# Mutating a minibinder against a KfrB domain-containing protein

The target was a KfrB domain-containing protein from Pseudomonadota.

Target sequence: MRQHDNSQRSPSPTLAANGVPQSPLRQNAAEGHQLLVILNESRLVDTKTGGEWVSRHVGQRGGLPKGIYDLTGAARPALNATSQAYAGNVLHVSPSHVFQLTADQRGKATVVKHDRALFRHAGQDRTPAVGSQVAVVYERGQGRVQDQQHDRSR

Starting binder: NPDFASLSREERFDAFEQLMDRIFERNGDSIPYQVAVYFLERFLLALDDPARAQRIVEELERRYGQ

Folding the sequences together gives this model.
Amino acid sequence: MRQHDNSQRSPSPTLAANGVPQSPLRQNAAEGHQLLVILNESRLVDTKTGGEWVSRHVGQRGGLPKGIYDLTGAARPALNATSQAYAGNVLHVSPSHVFQLTADQRGKATVVKHDRALFRHAGQDRTPAVGSQVAVVYERGQGRVQDQQHDRSR
Amino acid sequence: NPDFASLSREERFDAFEQLMDRIFERNGDSIPYQVAVYFLERFLLALDDPARAQRIVEELERRYGQ
């Protein structure tokens, strides 16, 4: 319920500067929302659980750029384009997706999530390692991996 | 530390990243995780506003850069 009558003030400062304030993204996120935090030579996944953010260490930074990356809100590939390519380092792997850091035309970092099934080859799971460079091309909605390093089967 | 008005967007982020590395190297575990994330989030929101980004860097330097 919104209060409209506090005409003399801005919104409440209940998370004053000496506390641990949260960004609007963290405040407004739905239950289960996940962010990848790369900081302190570590990769952590912060998950909104029971109204609070719970951090889980998932690995080392591995040379990836520091940042906070929205996993839940990651972009999906443009499947209705004739051809679209995505190149960049793998930030994170979940059971269902591979999350790739790429750049738009202005150089802004963008996270794209690819269906993990794209990384199966001849019945084998060829999921790339976090930190590796991958290229994924979608032609008429069909994705294909062009990562040269995983040609080898295991 | 650098004049952010003269830097590109990418250069501003690189400068912030280097500053954070130095501060964590110097301060180790004495910086609470939530404080570090707070500064990072604020900087990312201000990345396209050089004056605001500079103020965040200056605040970080003041608190932990000594």
């Amino acid at each position: 319920m919104r209060q409209h009558d506090n005409s003399q003030r801005s919104p409440s400062p209940t998370l004053a500067a000496n506390g641990v304030p949260q960004s609007p993204l963290r405040q407004n996120a739905a239950e289960g929302h996940q962010l990848l935090v790369i900081l302190n030579e570590s990769r952590l996944v912060d998950t909104k659980t029971g109204g609070e953010w719970v951090s889980r260490h998932v690995g080392q930074r591995g040379g990836l750029p520091k940042g906070i990356y929205d996993l839940t809100g990651a972009a999906r590939p443009a499947l209705n384009a004739t051809s679209q390519a995505y190149a960049g380092n793998v930030l994170h792997v979940s059971p269902s997706h591979v999350f790739q850091l790429t750049a738009d035309q202005r150089g802004k970092a963008t996270v794209v999530k690819h269906d993990r099934a794209l990384f199966r080859h001849a019945g084998q799971d060829r999921t790339p390692a976090v930190g590796s460079q991958v290229a994924v091309v979608y032609e008429r909605g069909q994705g294909r991996v062009q990562d040269q390093q995983h040609d080898r089967s295991r | 530390n650098p004049d952010f008005a003269s830097l590109s967007r990418e250069e501003r982020f690189d400068a912030f990243e280097q500053l954070m590395d130095r501060i964590f190297e110097r301060n180790g575990d004495s910086i609470p995780y939530q404080v570090a994330v707070y500064f990072l989030e604020r900087f990312l929101l201000a990345l396209d506003d050089p004056a605001r980004a500079q103020r965040i860097v200056e605040e970080l330097e003041r608190r932990y850069g000594q």

All structures and binding effects described here were computed rather than measured.

## Trial 1

The binder received methionine in place of Asp21, which formed a salt bridge with target Lys66, and tryptophan in place of Tyr38, which rested against target Pro21. Carrying these mutations, the modeled complex appeared less stable, so the starting sequence remained the working design. No reliable pose emerged; either the lost charge or the bulkier ring could have been responsible.

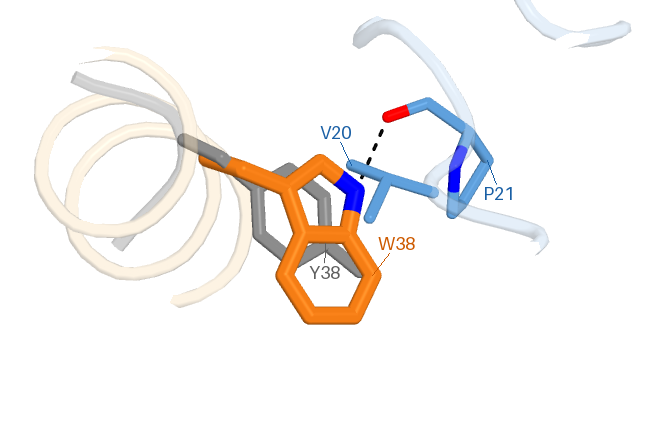
Tryptophan (orange) in place of binder Tyr38 (gray), with target Val20 and Pro21 in blue. Throughout, dashed lines are the polar contacts of just the one model drawn; a bond that most other predictions lack is treated as absent in the text.

## Trial 2

Leucine went in place of binder Ala36, phenylalanine in place of Tyr38 and isoleucine in place of Leu40. On the target, the alanine had grazed Leu39, the tyrosine had met Pro21, and the leucine had lain against Gly67 and Ile68. When these were modeled, the complex was destabilized, and they were dropped. The changes were chemically mild, and without a trustworthy pose the cause stayed unclear.

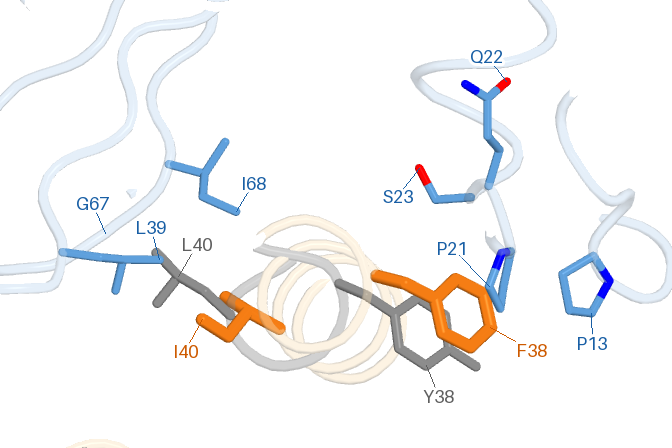
Isoleucine in place of Leu40 and phenylalanine in place of Tyr38, with target Pro21, Gly67 and Ile68.

## Trial 3

Phenylalanine in place of binder Tyr33 came with alanine in place of binder Val37. The tyrosine had touched target Val37 and Leu44 and hydrogen-bonded to target Asp46; the valine had brushed target Arg26, Val37, Leu39 and Ile68. Introducing the pair was predicted to weaken binding, and neither was kept. The pose was uncertain, but losing the hydroxyl or some hydrophobic bulk may have mattered.

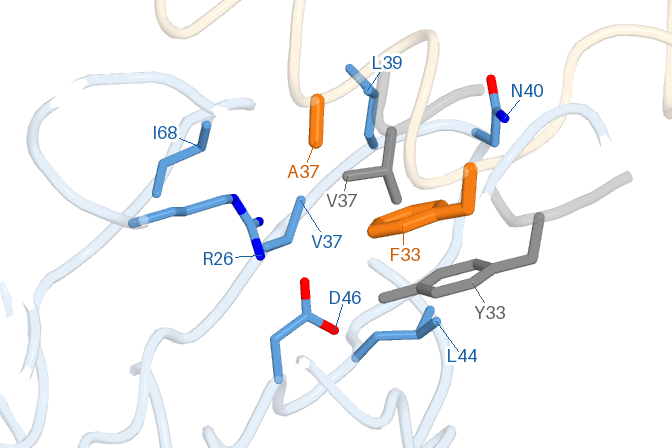
Phenylalanine in place of Tyr33 and alanine in place of binder Val37, with target Leu44, Asp46 and Ile68.

## Trial 4

The binder took asparagine in place of Phe13, which skimmed target Lys66, arginine in place of Tyr38, beside target Pro21, and asparagine in place of Glu41. That glutamate had hydrogen-bonded to target Ser23, paired with target Arg26 and touched target Ile68. With these mutations, the predicted complex appeared less stable than the working design, which stayed. No dependable pose was found. Removing an acid and adding a base near target Arg26 was plausibly unfavorable.

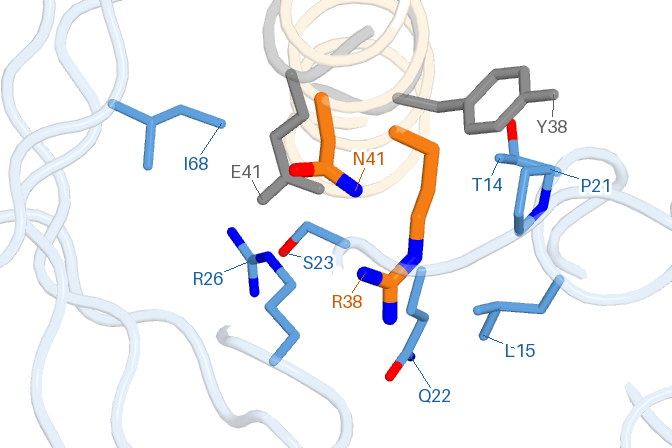
Asparagine in place of Glu41 and arginine in place of Tyr38, with target Pro21, Ser23 and Arg26.

## Trial 5

Asparagine in place of binder Glu41 returned, now with alanine in place of Glu17, which had a salt bridge to target Arg61 and a hydrogen bond to the backbone of target Lys66. Modeling the pair destabilized the complex, and it was discarded. The binder could not be placed reliably, perhaps because both mutations removed partners for target arginines.

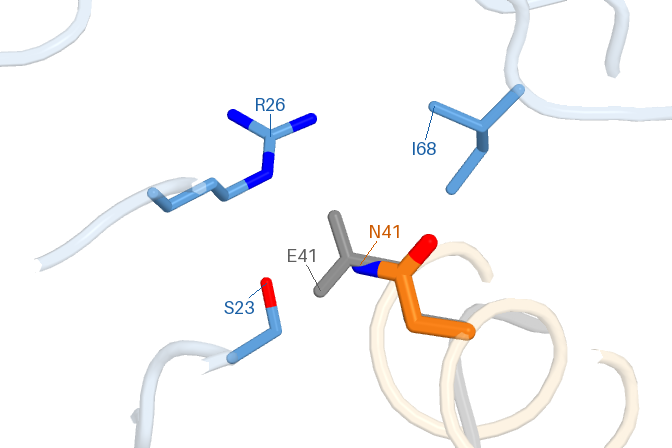
Asparagine in place of Glu41, laid onto the earlier pose, with target Ser23, Arg26 and Ile68.

## Trial 6

The binder received arginine in place of Gln18, glutamine in place of Leu44 and leucine in place of Arg63. Only the old leucine had steady, if light, contact with the target, at Gly67 and Ile68. Introducing these mutations was predicted to improve binding, and the variant became the working design.

In a shifted pose, binder Gln44 lay against target Ile68 and hydrogen-bonded to its backbone, while binder Tyr38 reached target Gln22. An amide can satisfy an exposed backbone group as leucine cannot, a plausible benefit, though the other mutations may have contributed.

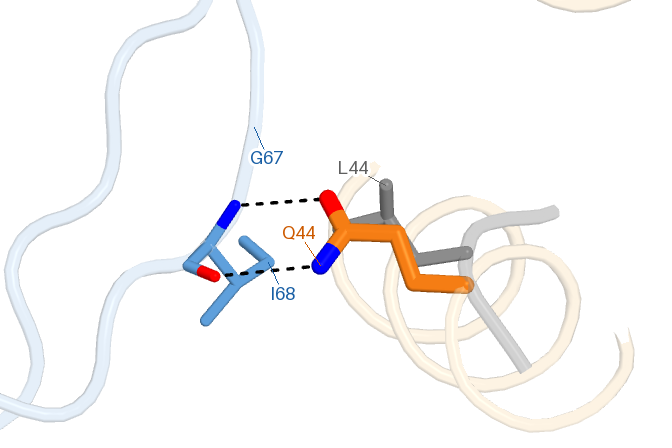
Glutamine in place of binder Leu44, with target Gly67 and Ile68.

## Trial 7

Glutamate went in place of both Tyr33 and Gln34, and alanine in place of binder Val37. The tyrosine had bonded to target Asp46, while the glutamine had grazed target Val20 and the valine the patch around target Leu39 and Ile68. Carrying these, the modeled complex appeared far less stable, and they were rejected. No pose was convincing, but a carboxylate near target Asp46 would probably have been repelled.

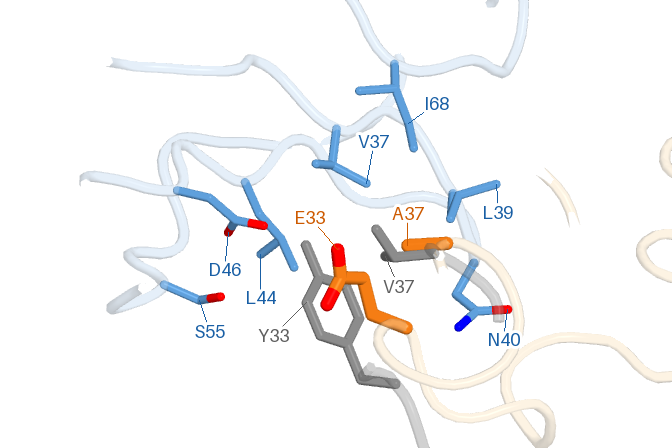
Glutamate in place of Tyr33 and alanine in place of binder Val37, with target Leu39, Asp46 and Ile68.

## Trial 8

Methionine went in place of binder Tyr38, which lay across target Pro21 and Gln22, and threonine in place of Glu59, which had no regular partner. When they were modeled, the complex was greatly destabilized, and the working design stood.

The pose moved, binder Met38 only brushed target Val20 and Pro21, and binder Glu41 lost its packing against target Arg26. Aromatic rings stack well on proline, and a flexible chain was probably a poor substitute.

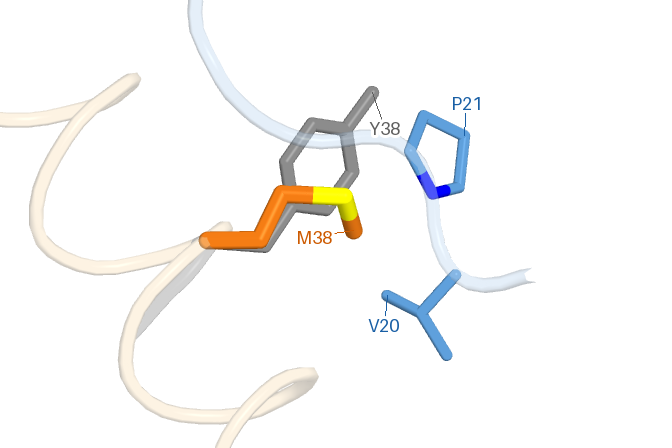
Methionine in place of Tyr38, with the old binder laid onto the new pose beside target Val20 and Pro21.

## Trial 9

The binder took phenylalanine in place of Ile31, a loop residue without lasting target contact, and methionine in place of Leu40, which sat against target Gly67 and Ile68. With both introduced, binding was expected to improve, and they were carried forward.

The pose shifted, and binder Met40 touched target Leu39 and Ile68, while Phe31 found no partner. Binder Tyr38 reached target Pro13, and binder Tyr33 gained target Leu39 but lost its bond to target Asp46. Methionine may have fitted this hydrophobic patch better, although its effect was not isolated.

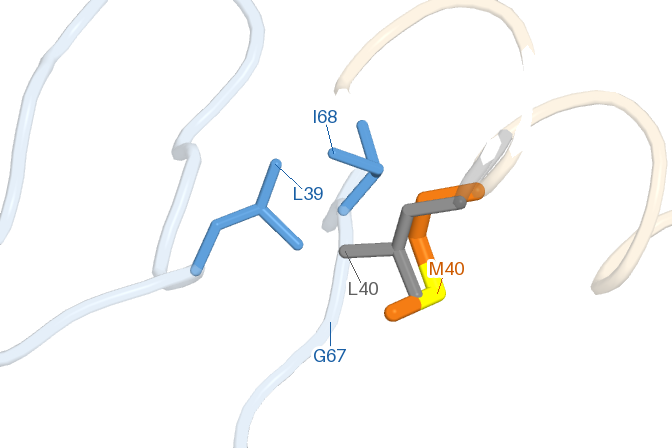
Methionine in place of Leu40, with target Leu39, Gly67 and Ile68.

## Trial 10

Lysine went in place of binder Glu17, which by now simply rested on target Lys66, and arginine in place of Tyr33, which touched target Leu39, Asn40 and Leu44. When the pair was modeled, the complex was stabilized, giving a new working design.

Binder Arg33 formed a salt bridge with target Asp46, and binder Lys17 hydrogen-bonded to the backbone of target Lys66. Either polar link could explain the gain. Elsewhere, binder Phe24 picked up target Asn40 and binder Glu41 target Leu25, while binder Met40 left target Leu39.

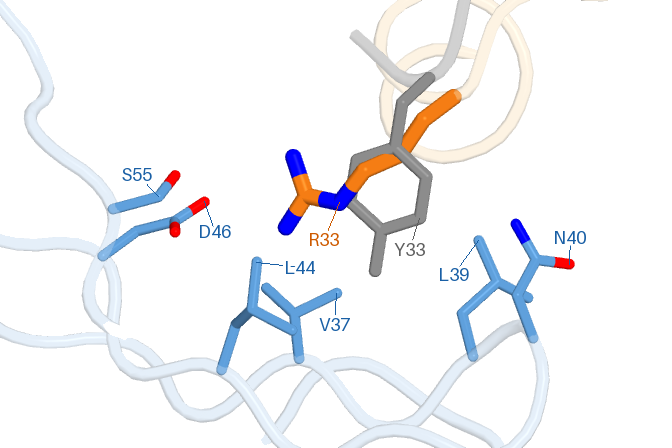
Arginine in place of Tyr33, with target Leu39, Asn40, Leu44 and Asp46.

## Trial 11

The binder received arginine in place of Glu10, which skimmed target Gly107, and tyrosine in place of Phe24, which leaned on target Asn40. Carrying both, the modeled complex appeared about as stable as the working design, which was retained. Binder Tyr24 added a hydrogen bond to target Asn40, and Arg10 made no lasting contact. The new bond may merely have replaced one to water.

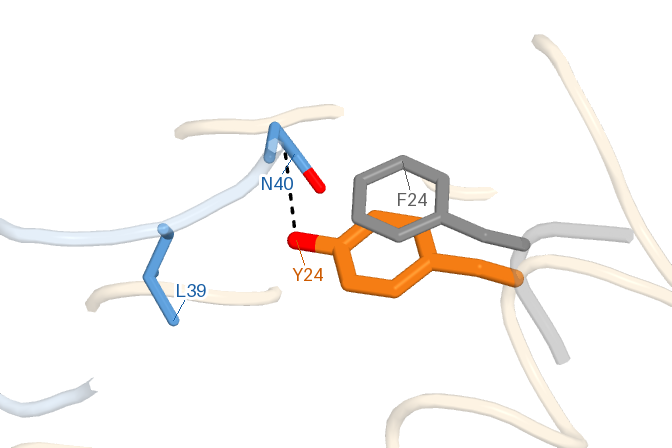
Tyrosine in place of Phe24, with target Leu39 and Asn40.

## Trial 12

Glutamine went in place of binder Asp21 and Glu41, the salt-bridge partners of target Lys66 and Arg26, and proline in place of Tyr38, which covered target Pro21 through Ser23. In the model, the complex was severely destabilized, and none was kept. No credible pose remained. Both charges were gone, and proline probably disrupted the binder's second helix.

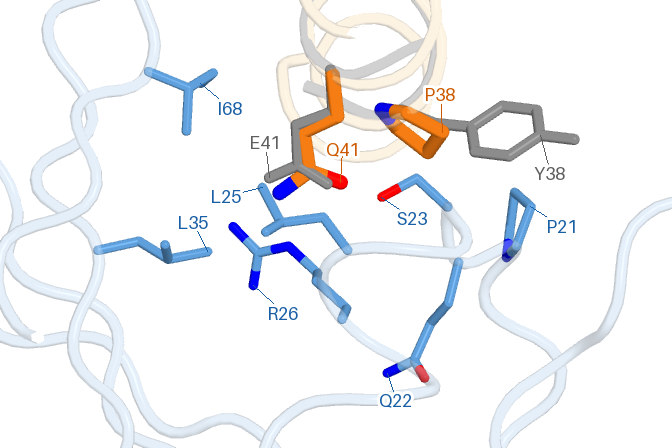
Glutamine in place of Glu41 and proline in place of Tyr38, laid onto the earlier pose, with target Pro21, Ser23 and Arg26.

## Trial 13

The binder took aspartate in place of Arg9, glutamate in place of Lys17 and tyrosine in place of Arg33. On the target, these had met the like-charged Lys108, the Lys66 backbone and Asp46, respectively. Introducing the mutations was predicted to weaken binding, so they were dropped.

Binder Asp9 formed no steady pair with target Lys108, despite its opposite charge. Binder Glu17 touched target Lys66 without the hydrogen bond, and Tyr33 lay on target Leu39 with no salt bridge. Undoing trial 10 likely accounted for at least part of the loss.

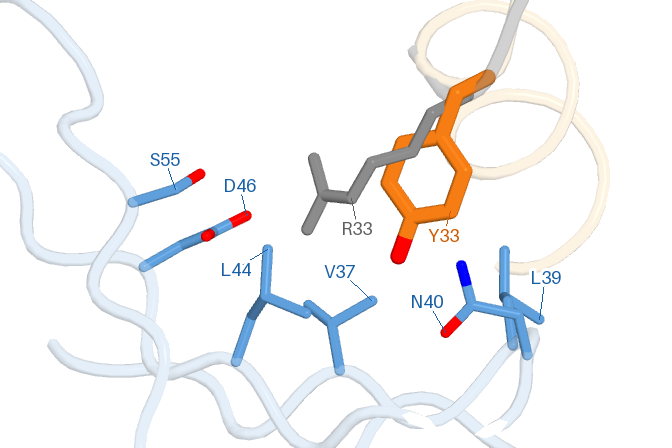
Tyrosine in place of Arg33, with target Leu39 and Asp46.

## Trial 14

Alanine went in place of binder Phe24, next to target Asn40, and glutamine in place of Glu41, which engaged target Ser23, Leu25, Arg26 and Ile68. With this pair, the computed complex appeared much less stable, leaving the working design unchanged. The pose was unresolved. Glutamine keeps glutamate's shape, which suggested that the charge mattered, though the missing ring could also have hurt.

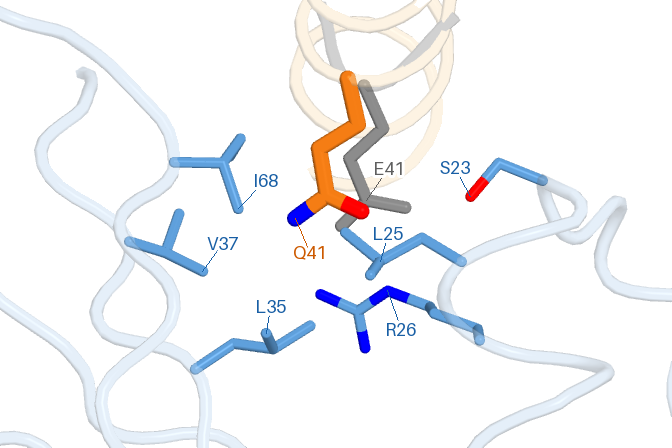
Glutamine in place of Glu41, laid onto the earlier pose, with target Ser23, Leu25, Arg26 and Ile68.

## Trial 15

Lysine in place of binder Arg9, beside target Lys108, accompanied leucine in place of Glu41, the partner of target Ser23 and Arg26. When they were modeled, the complex was strongly destabilized, and both were set aside. There was no reliable structure to inspect, but leucine offers neither a hydrogen bond nor a charge, making it the likelier cause.

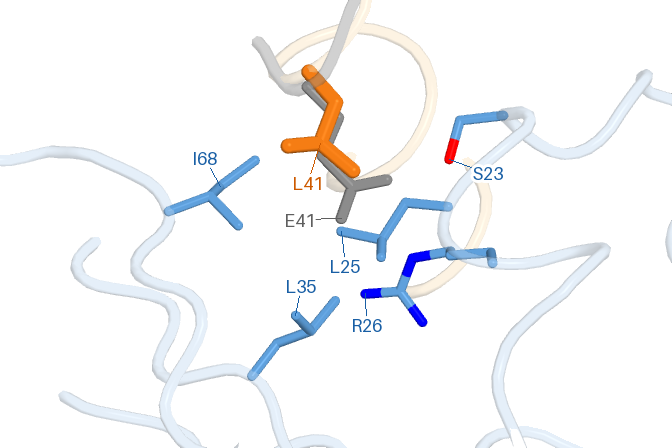
Leucine in place of Glu41, with target Ser23, Arg26 and Ile68.

## Trial 16

The binder received asparagine in place of Phe13, which grazed target Lys66 and Gly67, and lysine in place of Met40, which rested on target Ile68. Once they were introduced, binding was expected to weaken sharply, and neither was adopted. No clear pose formed. A charge against isoleucine may have been costly, as may losing a ring that could have supported the binder's fold.

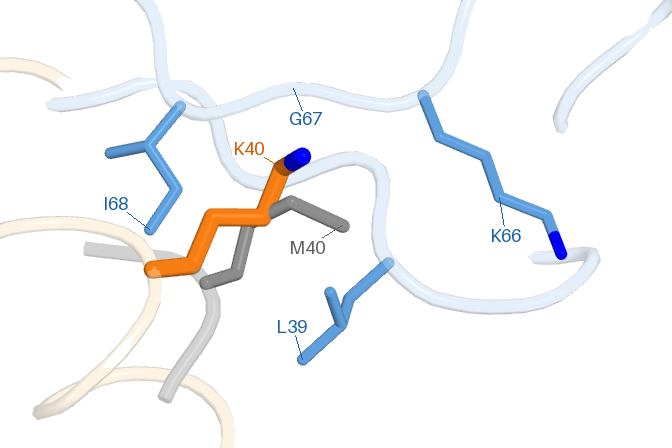
Lysine in place of Met40, with target Leu39, Lys66 and Ile68.

## Trial 17

Phenylalanine went in place of binder Arg12, which had no consistent target contact, and glutamate in place of Lys17, which bonded to the backbone of target Lys66. Carrying them, the predicted complex appeared far less stable, and the working design stayed.

Binder Glu17 still touched target Lys66 but lacked the hydrogen bond, and Phe12 found no partner. The pose shifted, bringing binder Phe13 onto target Lys66 and parting binder Glu41 from target Leu25. Earlier working designs had tolerated Glu17, so the contacts did not fully explain so large a loss.

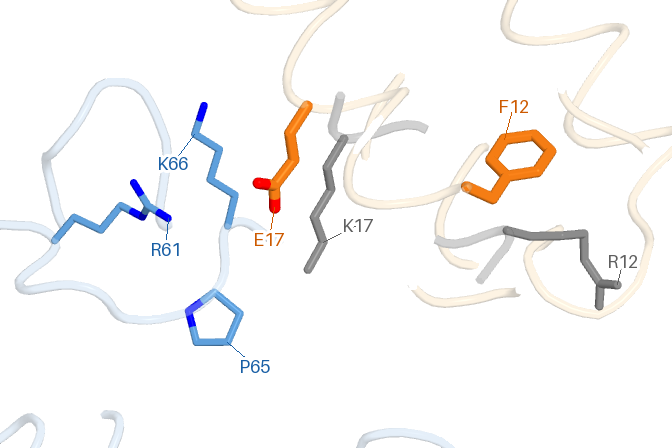
Glutamate in place of Lys17 and phenylalanine in place of Arg12, with target Arg61, Pro65 and Lys66.

## Trial 18

The binder took lysine in place of Arg9, glutamine in place of Lys17 and aspartate in place of Gln34, which had contacted target Lys108, Lys66 and Val20, respectively. When these were modeled, the complex was destabilized, and they were not kept.

Binder Gln17 preserved the backbone hydrogen bond, and Asp34 added a bond to target Asn18, but Lys9 lost touch with target Lys108. That loss may have mattered, though the contacts gave no clear answer.

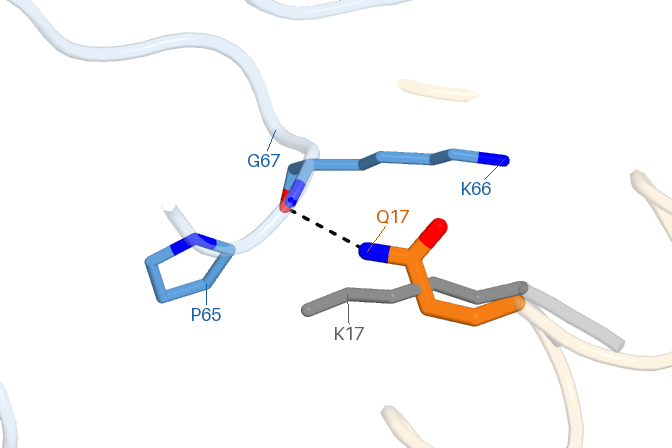
Glutamine in place of Lys17, with target Pro65, Lys66 and Gly67.

## What the predictions favored

The best design came from trial 10 and was predicted to bind far better than the start. It carried the mutations of trials 6, 9 and 10: Lys17, Arg18, Phe31, Arg33, Met40, Gln44 and Leu63.

Final binder: NPDFASLSREERFDAFKRLMDRIFERNGDSFPRQVAVYFMERFQLALDDPARAQRIVEELERLYGQ

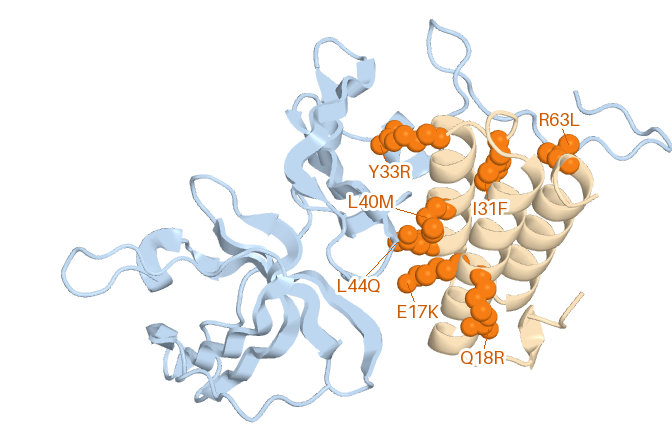
The final complex, with the target pale blue, the binder pale orange and side chains that differ from the start as orange spheres.

Mutations always came in groups, so preferences at single positions remained inferences. The binder's second helix carried most of the interface. There, the predictions favored arginine at 33 to pair with target Asp46, tyrosine at 38 to cover the target's Pro21 loop, and glutamate at 41 for target Ser23 and Arg26. At target Ile68, they favored a flexible hydrophobic residue at binder position 40 for packing and an amide at 44 for the backbone.

On the binder's first helix, they favored lysine at 17 for the backbone of target Lys66, aspartate at 21 for its charge, and an aromatic ring at 24 against target Asn40. Binder Leu45 on target Pro24 and binder Asp48 paired with target Lys108 were never varied.

Predicted binding fell in every variant that replaced binder Tyr38 or Glu41. The predictions also disfavored combinations that put an acid at binder position 33, lysine at 40, alanine at 37 or asparagine at 13.